The target is a glutaredoxin-like protein from budding yeast (Saccharomycetales): MRISQYLLKSVTFYTRPQCGLCGTAKTNLMAAGKTVPFDYKEVNIDEPENKEFYDLYAFDVPVMKFEDGSSEKIVMHRITTEQAIETLNSL

The starting binder is a nanobody: QVQLQESGGGLVQAGSSLRLACAATGSNLRFHKQGWYRQAPGKQRGMVAIILSGGSTEYADSVKGRFTISRDNAKNTVYLQMNSLKPEDTATYYCHALIYESNSWLNPVKEYWGQGTQVTVSS

Predicted complex (target, then binder):
């Protein structure tokens, strides 16, 4: 059912305080949410509890993990609103 | 479907060397990042070594000067040469890759992990 697919989509936004690209990427991603709704989670990789994600993504932030329960796609560094919509729809 | 297969683990004495290999199944794979992570029992998985698409490498401080990551693009294989092994290096070693879904560097990537290979270093 199409409604259940939209309700299952999520984006985890991996970020850190000294991240020049993160503000623009977040703005563009949130604008895409007005067209294709998703559950938003933010992870500050510099927090001690998030060391695993620091080790994975510190050189790639912002990292945006798009998921729908069975599929995932990861976009890094930059994203436009159109690219975010396309990624959400391609899940 | 892309799968990562590790090999080369084992039980060795301190001071020995091992070479791990991670082969990715598939054709025309374009890697954003490949690397090795390790996990000892009761610990979080931590970075050991990574290699980026441009060839730049990074190492955990605990392995600098002893471990070397390298890549054979023709074989879709990444290697970890581990010299001067210490008991503290004992762990399950996991291959990790971020692989582009198309020929464009701007397209989304997918994240893959191997099943792990055990390295045990006795004193």

Residues are numbered sequentially along each chain, with no antibody numbering scheme. All the structures and outcomes here are computed rather than measured, so the predicted effects on binding may not hold.

The site on the target includes a helix carrying D55, L56 and Y57, a loop with F59 and D60, and strand residues K65 and E72 to M76. Beyond them, a loop from H77 to I79 leads into the helix bearing Q83.

The nanobody starts with framework residues Y37, M47 and W113 against the target's D55 and L56. Its three binding loops supply the rest: CDR1 meets target D60 through H32 and K33, CDR2 rests on target F59, and CDR3 runs along the strand. Each variant is compared with the reference, meaning the best design so far.

The first variant, K33W/V109N, ranks far lower than the starting design. In the reference, binder K33 forms a salt bridge with target D60 and a hydrogen bond to the backbone of target L56, while V109 in CDR3 lies against target I74 and M76. Tryptophan removes the charge and asparagine puts a polar group on a greasy patch. Either could be responsible, and the variant has no reliable predicted pose.

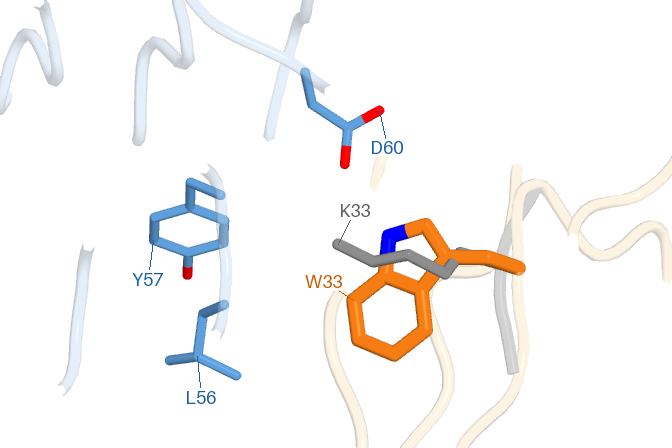
K33W near target L56, Y57 and D60, with the variant overlaid on the reference pose, the old side chain gray, the new one orange and target residues blue. Only one of the repeated predictions is pictured each time, with dashes for its possible hydrogen bonds; the text goes by what most predictions agree on, which may be fewer bonds.

K110Y, in CDR3, underperforms in silico. The lysine only grazes target E72, and the tyrosine variant cannot be placed with confidence, so the contacts offer little explanation.

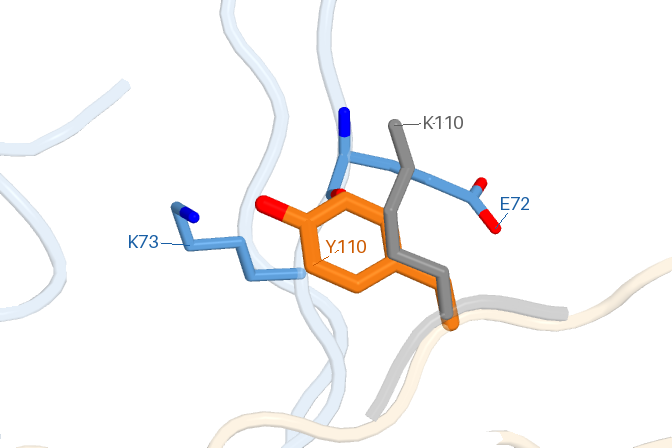
K110Y overlaid on the reference pose, beside target E72 and K73.

V109Y ranks far below the reference. The valine pairs its backbone with that of target I74 and fits its side chain against target I74 and M76. With tyrosine, no dependable pose emerges. Valine is compact and favors strand geometry, so a large ring plausibly crowds this pairing.

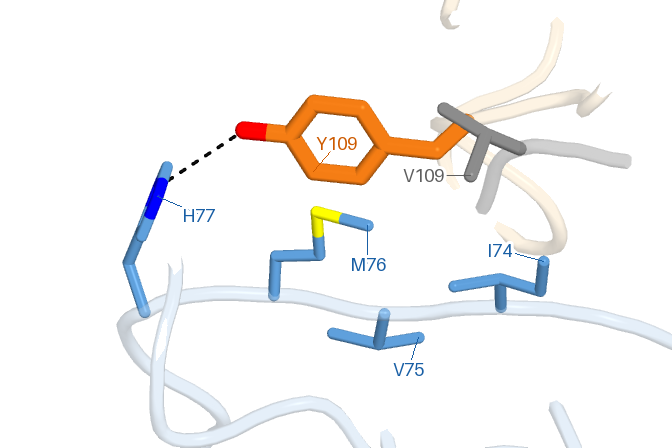
V109Y beside target I74, V75, M76 and H77.

H32Y/E58Y outperforms the starting design in silico and becomes the reference. In CDR1, Y32 keeps the histidine's hydrogen bond to target D60 and its contact with M76, and adds packing against target D60 and H77. In CDR2, E58 rested on target F59, whereas Y58 has no consistent partner here. The fuller fit at position 32 is a likely contributor, but the two mutations are not tested separately.

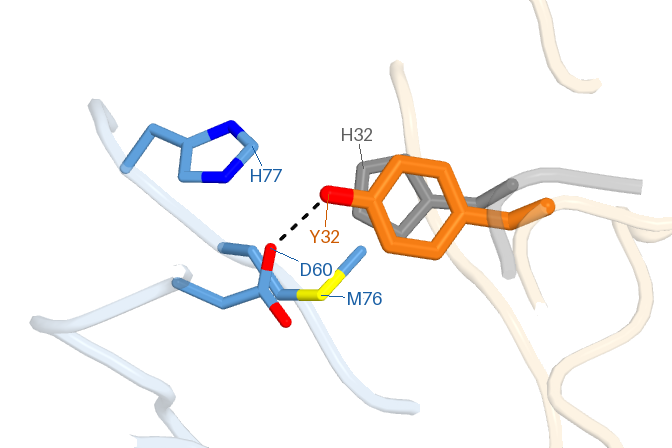
H32Y among target D60, M76 and H77.

With Y32F/P108G, the design ranks far lower. Phenylalanine preserves the ring's packing but lacks the hydroxyl that bonds to target D60. In CDR3, P108 only brushes the target strand, as does the glycine, which may nonetheless loosen the loop. Either change could matter, and new contacts from binder L98 and N107 to target M76 do not make up the loss.

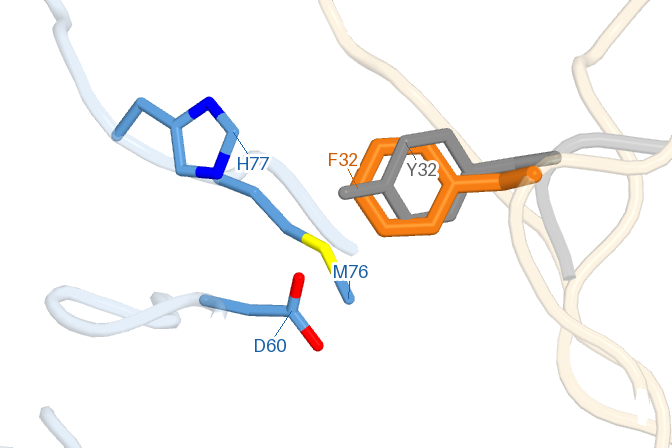
Y32F among target D60, M76 and H77.

E101N underperforms in silico by a wide margin. This CDR3 glutamate lies against target K73 and forms a salt bridge with it. Asparagine is shorter and neutral, and the variant's pose is uncertain, which suggests that this reference relies on the charge pair.

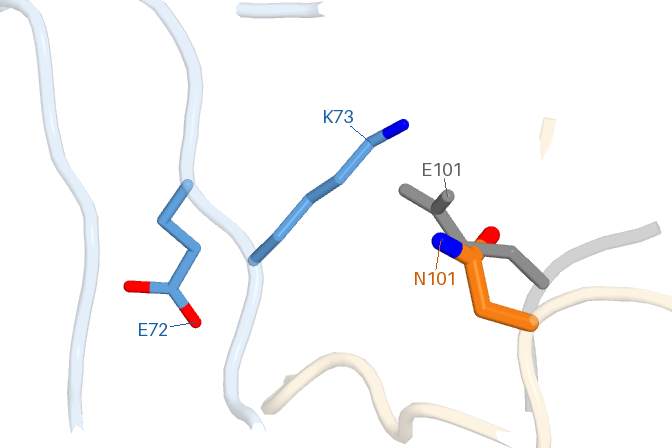
E101N near target E72 and K73.

E101G/E111K also ranks far lower, again without a trustworthy pose. Besides giving up the bridge to target K73, it replaces binder E111, which pairs with target K65, hydrogen-bonds to Y57 and touches I74. A lysine might suit nearby target E72, but it would face a like charge in K65. Since a mutation at 101 is already costly alone, the share due to E111K is unclear.

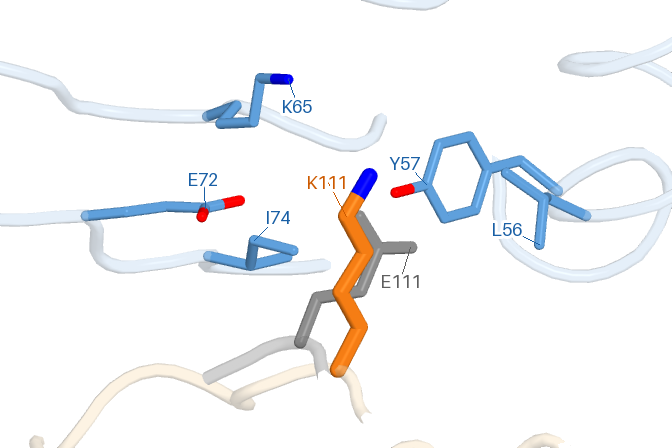
E111K amid target L56, Y57, K65, E72 and I74.

Y32H/G54D ranks lower than the reference. The restored histidine still bonds to target D60 and touches M76, but no longer reaches target H77. Position 54 in CDR2 makes no lasting contact as either residue. The result fits a preference for tyrosine at 32, though replacing a loop glycine could carry its own cost.

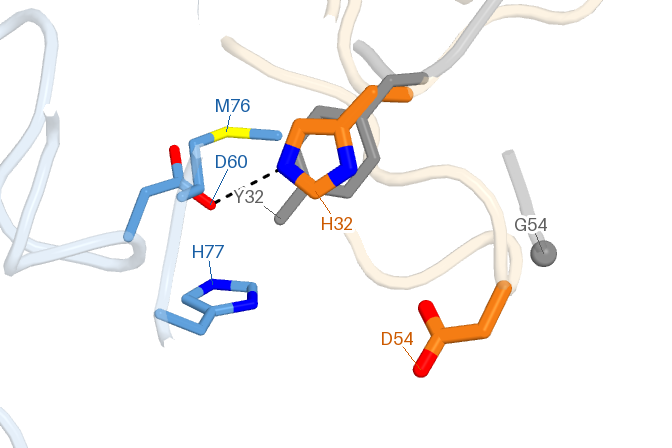
Y32H/G54D, with target D60, M76 and H77.

P108E ranks higher and is carried forward. Where proline skimmed target I74 and V75, glutamate forms a salt bridge with target K73, which binder E101 gives up. Elsewhere in CDR3, W105 gains contact with target V75, and N107 pairs its backbone with target M76. The benefit may come from this closer fit along the strand, since the salt bridge merely changes hands.

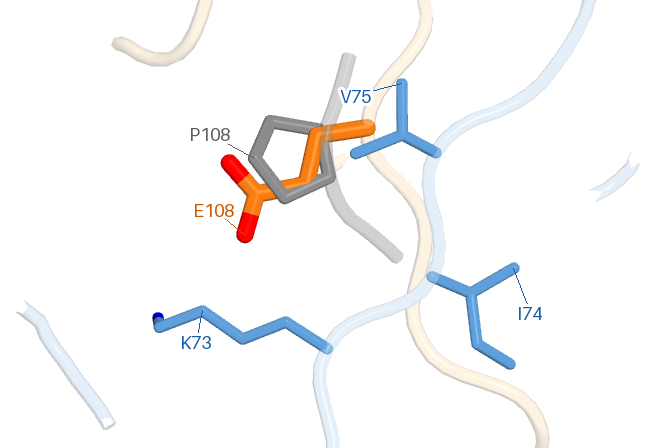
P108E beside target K73, I74 and V75.

L106V leaves the ranking essentially unchanged and is not kept. Neither side chain holds a steady contact with the target from this CDR3 position. Binder R45 gains a salt bridge with target E52 while binder N107 loses packing against target M76, with no evident net effect.

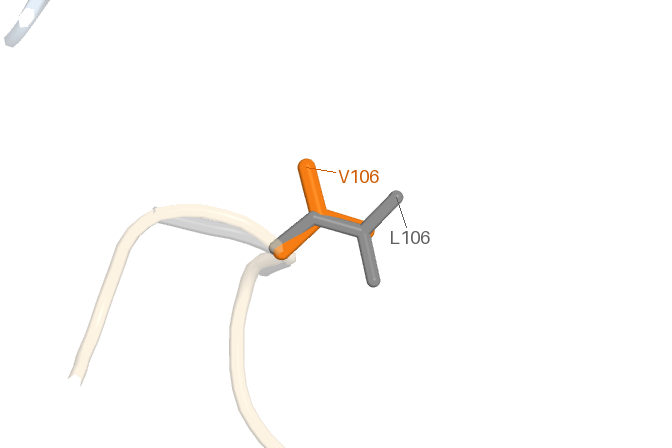
L106V, with no target residue close enough to be drawn.

W105Q outperforms the reference in silico and takes its place. The tryptophan lay across target V75, I79 and Q83, whereas glutamine just brushes Q83. Binder N107 and E108 now both hydrogen-bond to that target residue, and binder R45 pairs with target E52. Some packing on target H77 and M76 goes, as does the bridge from binder E108 to target K73. Removing the bulky ring may let its polar neighbors reach Q83, a trade that apparently outweighs those losses.

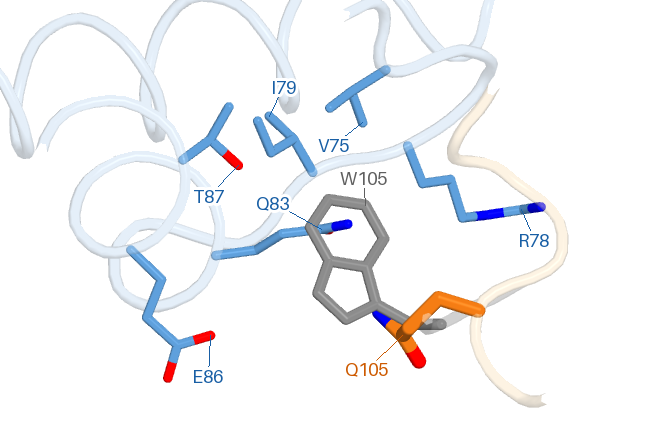
W105Q near target V75, I79, Q83 and E86.

With N107D, the design ranks lower. The asparagine hydrogen-bonds to target Q83 and to the backbone of target M76 and R78. Aspartate has a similar shape but no side-chain hydrogen to donate, and it engages target H77 instead, while keeping the backbone pairing with M76. Losing the amide's bonds probably costs more than is gained here, even with binder L106 settling onto target V75 and I79.

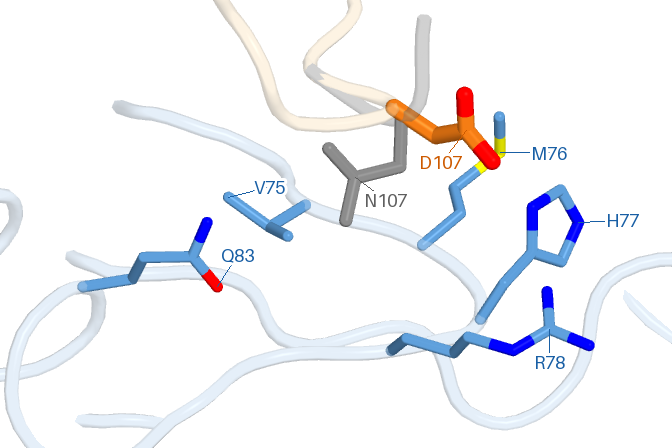
N107D among target V75, M76, H77, R78 and Q83.

L52F, in CDR2, ranks about level with the reference, which stays in place. Leucine has no stable contact, while phenylalanine rests against target F59, and binder Y32 picks up packing and a hydrogen bond with target H77. Two aromatic rings are natural partners, but the added contacts bring no clear gain.

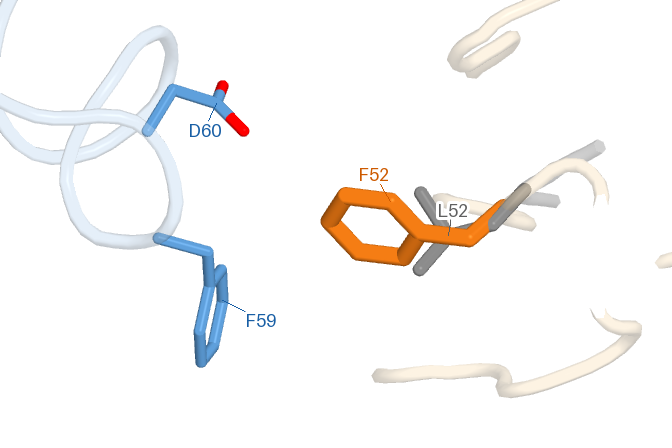
L52F beside target F59 and D60.

Q105V/E108Q underperforms in silico. Position 105 swaps a glancing contact with target Q83 for one with E86, and position 108 trades its hydrogen bond to Q83 for packing on target K73 and V75. Binder N107 also loses its side-chain bonds to target M76, R78 and Q83. That weakened polar network may explain the drop, though neither mutation can be singled out.

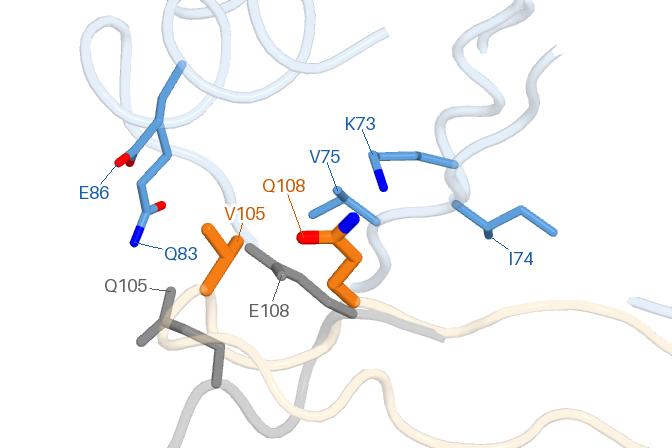
Q105V/E108Q with target K73, I74, V75, Q83 and E86.

L52F/N107D ranks higher and becomes the reference, although L52F alone was neutral and N107D alone ranked lower. Binder F52 meets target F59, D107 trades the asparagine's side-chain bonds for one to target H77, and L106 covers target V75 and I79. Each of these contacts also appears in one of the single variants, so they do not explain why the pair does better. The predicted effects of mutations need not simply add up.

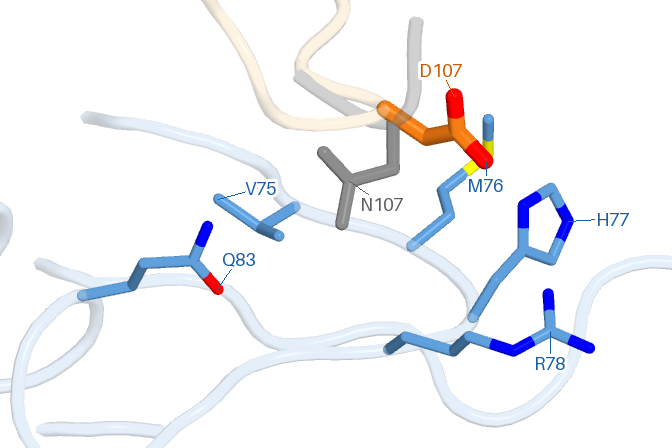
N107D in the double variant, with target V75, M76, H77, R78 and Q83.

Q34M ranks far lower. This CDR1 glutamine has no steady contact with the target, yet the methionine variant yields no convincing pose. Q34 may help support neighboring binder residues Y32 and K33, but the contacts cannot confirm that.

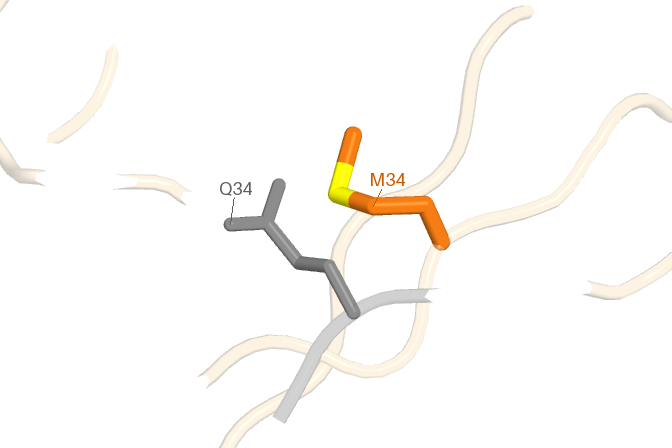
Q34M, with no target residue near enough to show.

F31I, also in CDR1, makes no real difference to the ranking and is not adopted. Neither residue consistently touches the target, which may be why one hydrophobic side chain can stand in for the other.

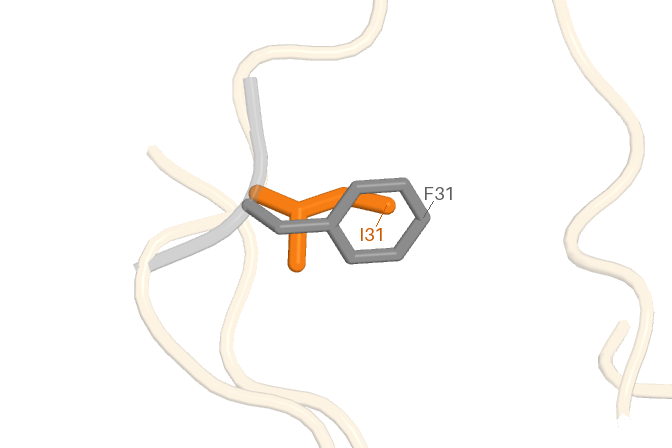
F31I, with no target residue within drawing range.

The best design overall carries H32Y/L52F/E58Y/W105Q/N107D/P108E. It far outperforms the start in silico, and its interface is confidently predicted.

Its sequence is: QVQLQESGGGLVQAGSSLRLACAATGSNLRFYKQGWYRQAPGKQRGMVAIIFSGGSTYYADSVKGRFTISRDNAKNTVYLQMNSLKPEDTATYYCHALIYESNSQLDEVKEYWGQGTQVTVSS

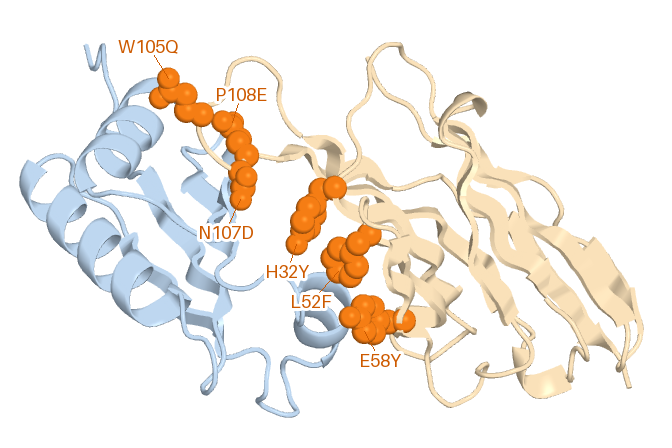
The whole final complex, with the target pale blue, the binder pale orange and the side chains that differ from the start as orange spheres.

Against this target, the predictions favor a CDR3 that follows the exposed strand, with binder positions 107 and 109 pairing backbone to backbone with target M76 and I74. Position 109 does best with a compact valine. Acidic side chains suit the target's lysines: binder E111 meets K65, and E101 or E108 meets K73, although one improved design does without that bridge. At binder position 105, glutamine is preferred to tryptophan, and in the best design it is L106 that covers target V75 and I79.

Around target D60, the favored partners are a lysine at 33 and a tyrosine at 32, which both donates a hydrogen bond and spreads over target M76 and H77. Binder I50, F52 and Y58 give target F59 hydrophobic company, while binder Y37, M47, H96 and W113 cover the target helix at D55 and L56. Aspartate at 107 is favored only alongside phenylalanine at 52.

The predictions argue against a bulky ring at binder position 109, against stripping charges that pair with the target, and against assuming that residues with little contact, such as binder Q34 and K110, are free to change.